# Reading a nanobody interface on NimA

The starting design was a nanobody modelled against NimA, a bacterial nitroimidazole reductase of the pyridoxamine 5'-phosphate oxidase superfamily.

Target: MRKDVTDDPAIVAEVLRAAEFMSLAVQDAQGLYCVPVNFACRDGVLFFHSAKKGRKIEALRRAEAAGTSVAFSAATDLKVKTGDKACQWGYTFRCVLGSGTVRELSDPAEARAGLGVIMAKYAGSDDFPYDEGILTKTAVLALRVGQATARLKLA

Starting binder: QVQLVESGGGLVQPGGSLRLSCAASGFIFSFFGMAWFRQAPGKEREGVSWLFNRGGFTTYVDSVKDRFTISRHNANNTVYLQMNMLKPEDTAIYYCAAAFLGFDAREEEDYHYWGQGTQVTVSS

Structure prediction before any mutation:
Amino acid sequence: MRKDVTDDPAIVAEVLRAAEFMSLAVQDAQGLYCVPVNFACRDGVLFFHSAKKGRKIEALRRAEAAGTSVAFSAATDLKVKTGDKACQWGYTFRCVLGSGTVRELSDPAEARAGLGVIMAKYAGSDDFPYDEGILTKTAVLALRVGQATARLKLA
Amino acid sequence: QVQLVESGGGLVQPGGSLRLSCAASGFIFSFFGMAWFRQAPGKEREGVSWLFNRGGFTTYVDSVKDRFTISRHNANNTVYLQMNMLKPEDTAIYYCAAAFLGFDAREEEDYHYWGQGTQVTVSS
């Protein structure tokens, strides 16, 4: 394993907490499909939501039915390092590459809990009002992480 | 209850201006991307302008670029659409829409809440 790469769950979780969105890689009849989503991580599970129709949700439902792993990546703290010479230019970042199994949360109580995890990340608090009617308008999904590594390129 | 209420529509001559307002209530405004859609007579509803909930990024359909400006005023939970140099083809019902955590919400299906619409008529 490279010296700047780790599978430490605490480090992986911290990078996932900090990242604004992740990219999901799924496959359908049209080929590979890579799509960004807002998400939140809790206890090794990535919660996100999707429109109830369209290519994205259909590909995710197919992956669930087949038990096929879904790949993901997330990056944060992206910064270009500059200098007077080309060899001094670089890029610092923190990122996670991983995969896991996806499940659509069809039980309303489960979907509400998953949406709450997402809201807590973006609101900064678990204690917030929301219109439960949104649960009828969006699909809530959970990706259980099977494997993940973090890369910390800090200099 | 979540509500989006549009206002500011009306009849205007070609070349004129209107400012549409969308008052939002019943949700945490900053968690939502906002957009304006329009539906002209006999046509499908189309997106006009989008304001993403983070970074303040805005985008527009090509036909209104440089004439329309979307903006948000968080203190009063209101989204505006400033429409300048109006043309007869801008005649439509204009709808305000909101998408929960809409990182890249563009399509009608991505929007969770909708207003009732306000009529804009551009006629000589």
């Amino acid at each position: 394993m490279r010296k700047d790469v780790t599978d430490d769950p605490a480090i992986v979780a911290e990078v996932l907490r900090a990242a604004e969105f992740m990219s999901l890689a799924v496959q359908d009849a049209q080929g590979l499909y890579c799509v960004p989503v807002n998400f939140a991580c809790r206890d090794g599970v990535l919660f996100f939501h999707s429109a109830k129709k369209g290519r994205k949700i259909e590909a995710l439902r197919r992956a669930e039915a087949a038990g096929t792993s879904v790949a993901f990546s997330a990056a944060t703290d992206l910064k270009v390092k500059t200098g007077d010479k080309a060899c001094q230019w670089g890029y610092t970042f923190r990122c996670v590459l991983g995969s896991g199994t996806v499940r659509e949360l069809s039980d309303p109580a489960e979907a509400r809990a998953g949406l709450g995890v997402i809201m807590a990340k973006y609101a900064g608090s678990d204690d917030f009002p929301y219109d439960e009617g949104i649960l009828t308008k969006t699909a809530v999904l959970a990706l259980r992480v099977g494997q993940a590594t973090a890369r910390l390129k800090l200099a | 209850q979540v509500q989006l209420v549009e206002s500011g529509g009306g009849l205007v001559q070609p070349g004129g201006s209107l400012r549409l307002s969308c008052a939002a209530s019943g949700f945490i405004f900053s968690f939502f991307g906002m957009a304006w859609f329009r539906q002209a007579p006999g046509k499908e509803r189309e997106g006009v302008s989008w304001l993403f909930n983070r970074g303040g990024f805005t985008t527009y359909v090509d036909s209104v670029k440089d004439r329309f400006t979307i903006s948000r005023h968080n203190a009063n939970n209101t989204v505006y659409l400033q429409m300048n140099m109006l043309k007869p083809e801008d005649t439509a019902i204009y709808y305000c829409a909101a998408a929960f955590l809409g990182f890249d919400a563009r399509e009608e299906e991505d929007y969770h809440y909708w207003g009732q619409g306000t009529q804009v008529t551009v006629s000589s």

Numbering is sequential along each chain, without an antibody scheme. The binder's CDR3 supplied most of the interface, lying across target strands and helices, with F100 against H49, L115, M119 and I134 of the target. CDR1 met the target's M119, Y122, A123 and F128, and CDR2 reached E20.

However plausible, the structures and binding effects described here were only computed, never measured. Each round made substitutions in the binder and compared the result with the template, the best design up to then.

## 1. Y to L at position 113

In CDR3, Y113 hydrogen-bonded to the target's D131 and lay against I134 and K137. Predicted binding was diminished by leucine, and no reliable pose emerged. Leucine offers neither a ring nor a hydroxyl, and either may have been missed.

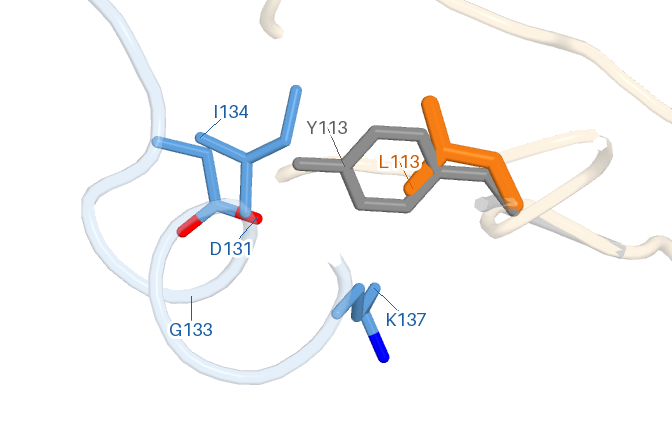
Y to L at position 113, overlaid on the earlier pose near D131, I134 and K137, with the old side chain gray, the new one orange and target residues blue. Each close-up shows one of several predicted models, with close polar atoms joined by dashes; a bond that most other predictions lack is treated as absent in the text.

## 2. Y to S at position 113

With serine replacing the same tyrosine beside the target's D131, expected affinity decreased. The pose was again uncertain. Serine has a hydroxyl, but was probably too short to reach D131 or cover I134.

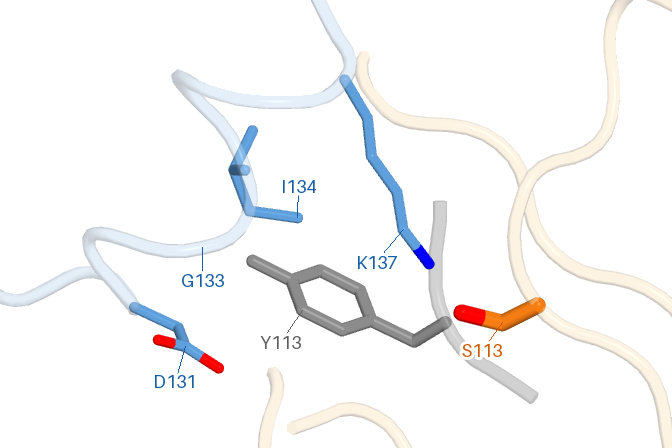
Y to S at position 113, near target D131, I134 and K137.

## 3. F to V at position 103

Consider valine for F103, which rested on the target's F21 and P36. Predicted affinity was raised, and this variant became the template. V103 kept both contacts, added V37 and N38, and formed a backbone hydrogen bond to N38, although binder V2 left D131. The smaller side chain probably let CDR3 settle closer to the target strand.

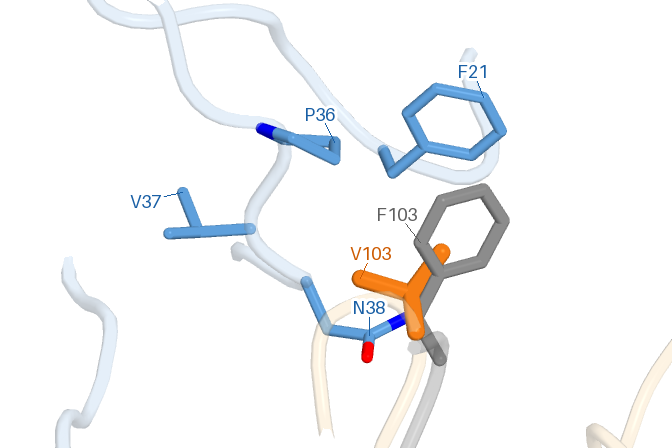
F to V at position 103, with target F21, P36, V37 and N38.

## 4. F to Y at position 31, L to I at position 101

F31 touched the target's Y122 and A123, while L101 lay against N38, H49 and Y122, its backbone bonded to H49. The double variant showed a loss in computed affinity and had no dependable pose. The added hydroxyl or the shifted branch point may have fitted poorly, but their effects could not be separated.

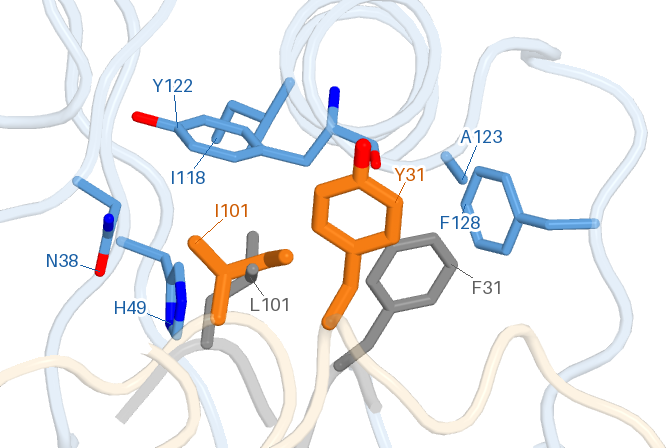
F to Y at position 31 and L to I at position 101, with target N38, H49, Y122 and A123.

## 5. F to W at position 32, D to L at position 110

F32 only grazed the target's F128, as D110 did A51. Modelled binding was diminished by this pair. W32 found no stable partner, whereas L110 met S50, A51, K137 and T138. The binder shifted, and its F52 displaced V103 from the target's F21, P36 and V37. The new contacts apparently did not repay that rearrangement.

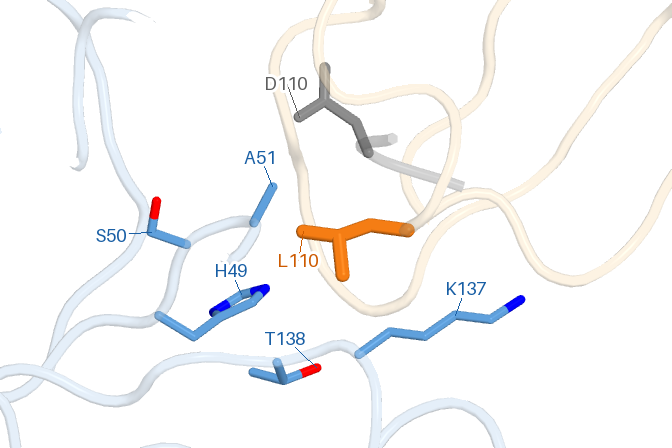
D to L at position 110, with target S50, A51, K137 and T138.

## 6. S to R at position 30, F to Y at position 32

In CDR1, S30 had no persistent contact and F32 brushed the target's F128. With both replaced, expected affinity increased, and the pair entered the template. R30 lightly touched A123 and F128, and Y32 did the same to D131 and I134. Binder Y113 recovered its hydrogen bond to D131 and its contact with K137, so the benefit may have been indirect. Neither substitution could be credited alone.

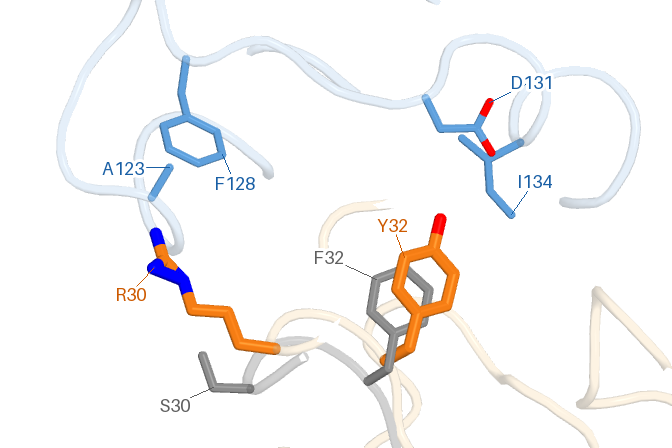
S to R at position 30 and F to Y at position 32, with target A123, F128, D131 and I134.

## 7. G to K at position 26, L to E at position 101

Consider two new charges, replacing G26, at the fringe of the target's D131, and L101, against N38 and Y122. Predicted affinity was sharply lowered, with no credible pose. Burying a carboxylate in place of leucine would be costly, though the lysine may have contributed.

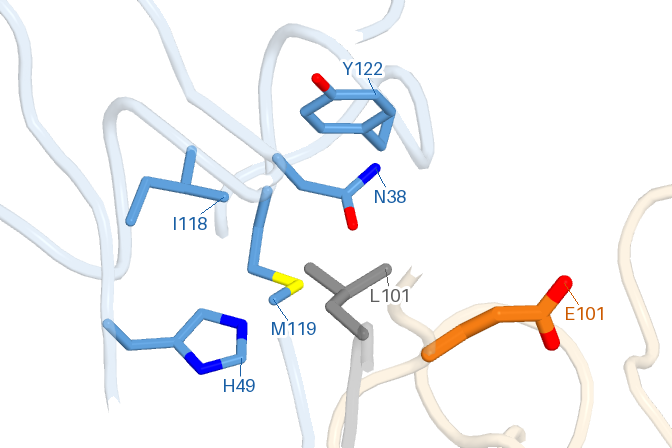
L to E at position 101, with target N38, H49, I118, M119 and Y122.

## 8. I to V at position 28

I28 rested on the target's F128. The valine variant showed essentially no change in computed affinity and was not retained. V28 still met F128, suggesting that the lost carbon was dispensable. A new hydrogen bond from binder Y113 to the backbone of I134 brought no evident benefit.

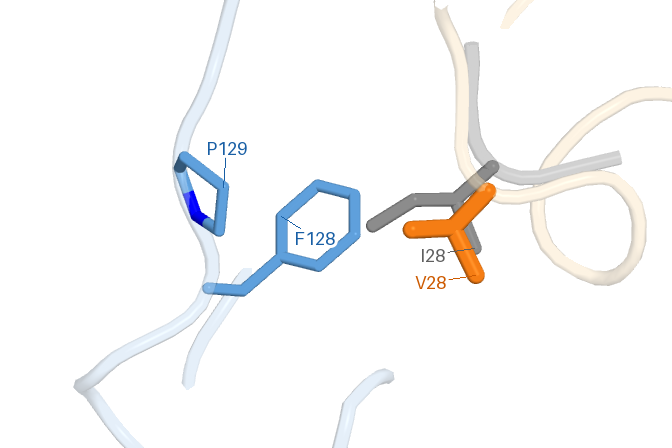
I to V at position 28, beside target F128 and P129.

## 9. Y to M at position 113

Here methionine replaced the tyrosine that bonded to the target's D131 and covered I134 and K137. Predicted binding was greatly diminished. M113 held no lasting contact, while binder F31 lost M119 and F100 lost L115. Together with leucine and serine, this suggested a need for both the ring and its hydroxyl.

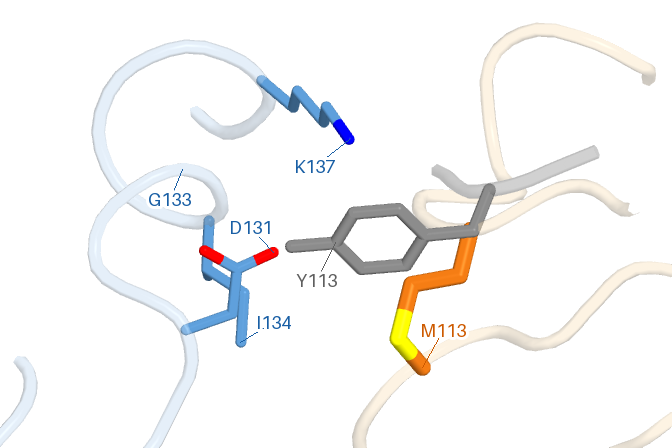
Y to M at position 113, near target D131, I134 and K137.

## 10. R to G at position 54, G to A at position 102

R54 formed a salt bridge with the target's E20, and G102 skimmed N38. With both replaced, expected affinity stayed about level, and the template stood. G54 lost contact, while A102 made a backbone hydrogen bond to N38. Either these effects cancelled or neither mattered much.

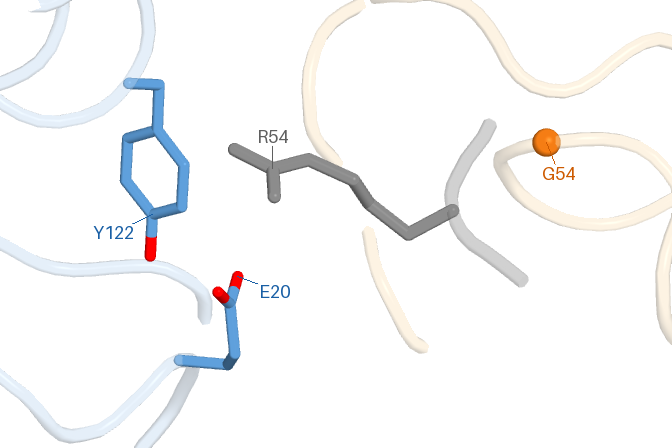
R to G at position 54, near target E20 and Y122.

## 11. L to H at position 101

Consider histidine alone in place of L101, which met the target's N38 and Y122 and bonded through its backbone to H49. Predicted affinity was steeply lowered, and no trustworthy pose was found. A flat, polar ring probably suited this site less well than leucine's nonpolar fork.

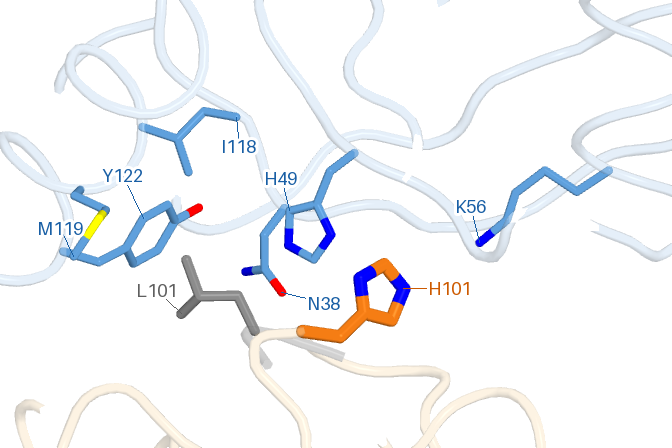
L to H at position 101, with target N38, H49, I118, M119 and Y122.

## 12. R to N at position 54, L to W at position 101

R54 paired with the target's E20, and L101 sat by N38 and Y122. This variant showed a large loss in computed affinity, with its pose unresolved. Since arginine had already been removed without apparent cost, crowding by tryptophan was the likelier cause, though it was not tested alone.

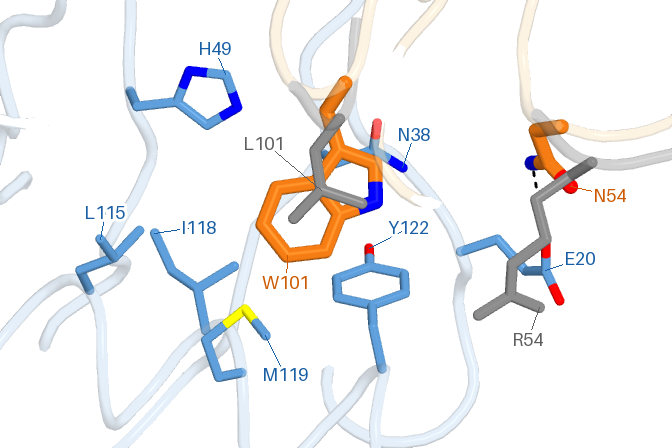
R to N at position 54 and L to W at position 101, with target E20, N38, H49 and Y122.

## 13. I to F at position 28

Here phenylalanine replaced I28, the neighbour of the target's F128. Modelled binding was largely unaffected, and isoleucine stayed. F28 reached P129 as well as F128, binder Y32 hydrogen-bonded to D131, and Y113 bonded to the backbone of I134. The extra contacts did not explain the flat result, but this position seemed to tolerate nonpolar groups of different sizes.

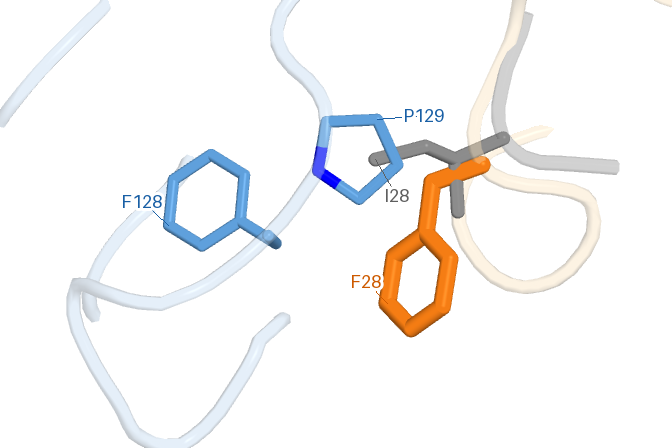
I to F at position 28, beside target F128 and P129.

## 14. G to N at position 26

G26 only just reached the target's D131. With asparagine there, expected affinity hardly moved, and glycine was kept. N26 made no consistent contact, as might be expected at the rim. Binder Y113 gained packing against D131, while F100 lost its packing against H49 and L115.

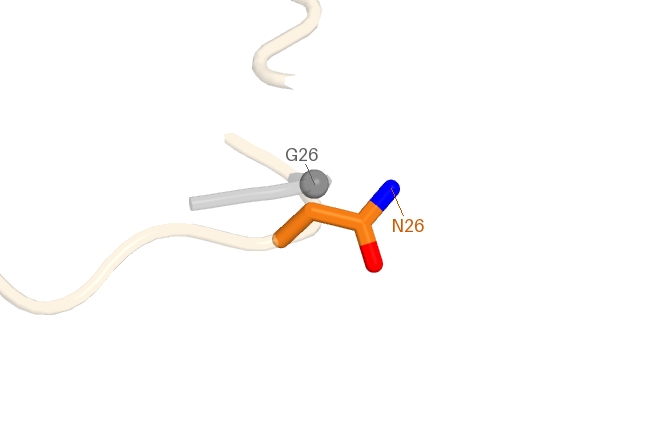
G to N at position 26, with the old binder overlaid on the new pose and no target residue close enough to draw.

## 15. F to L at position 31, G to S at position 102

Consider replacing both F31, which spanned the target's M119, Y122, A123 and F128, and G102, which brushed N38. Predicted affinity was raised, giving a new template. L31 released F128 but kept the three helix contacts, S102 made a backbone hydrogen bond to N38, and Y113 bonded to the backbone of I134. Leucine may have fitted the helix better, or serine steadied CDR3. Both bonds had appeared earlier without a gain, so the cause remained open.

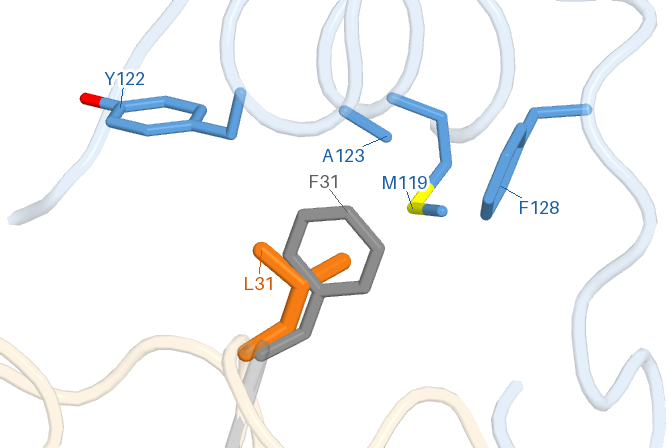
F to L at position 31, with target M119, Y122, A123 and F128.

## 16. R to P at position 54

R54 still formed its salt bridge with the target's E20. The proline variant showed no appreciable change in computed affinity and was not adopted. P54 touched E20 without pairing charges, suggesting that the bridge contributed little.

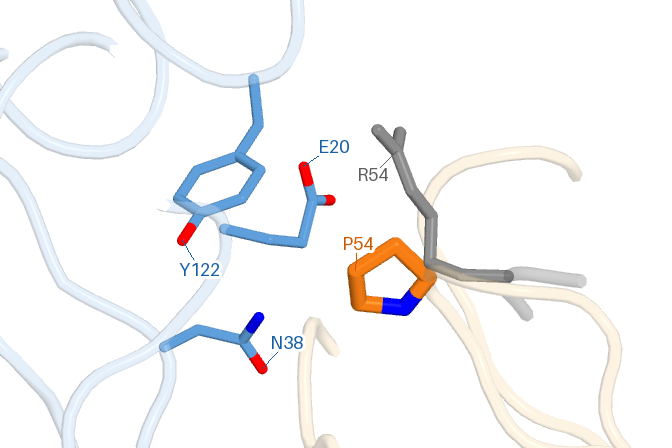
R to P at position 54, with target E20, N38 and Y122.

## What the predictions favor on NimA

The best design came from round 15 and carried five substitutions: S to R at position 30, F to L at 31, F to Y at 32, G to S at 102 and F to V at 103. It was predicted to bind far better than the starting design, with moderate confidence in the modelled interface.

Final binder: QVQLVESGGGLVQPGGSLRLSCAASGFIFRLYGMAWFRQAPGKEREGVSWLFNRGGFTTYVDSVKDRFTISRHNANNTVYLQMNMLKPEDTAIYYCAAAFLSVDAREEEDYHYWGQGTQVTVSS

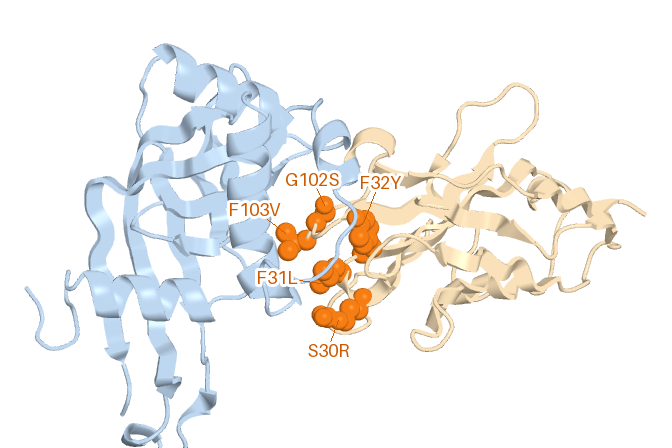
The final complex, with the target pale blue, the binder pale orange and side chains that differ from the start as orange spheres.

The predictions favored an interface carried by CDR3. The binder needed leucine at 101, beside the target's N38 and Y122, and tyrosine at 113, bonding to D131 while covering I134 and K137. Compact valine at 103 suited the target's F21, P36 and V37. Binder F100 filled the largely nonpolar patch around L115, M119 and I134, H112 met I134 and K137, and D104 paired with K56, although these three were never varied.

Leucine at 31, against the target's M119, Y122 and A123, was favored together with serine at 102, as was arginine at 30 with tyrosine at 32. Position 28 accepted several nonpolar side chains, and position 54 did not appear to need its charge. The changes to avoid were replacing Y113, giving position 101 a charged, aromatic or differently branched side chain, and adding contacts that pulled V103 off its strand.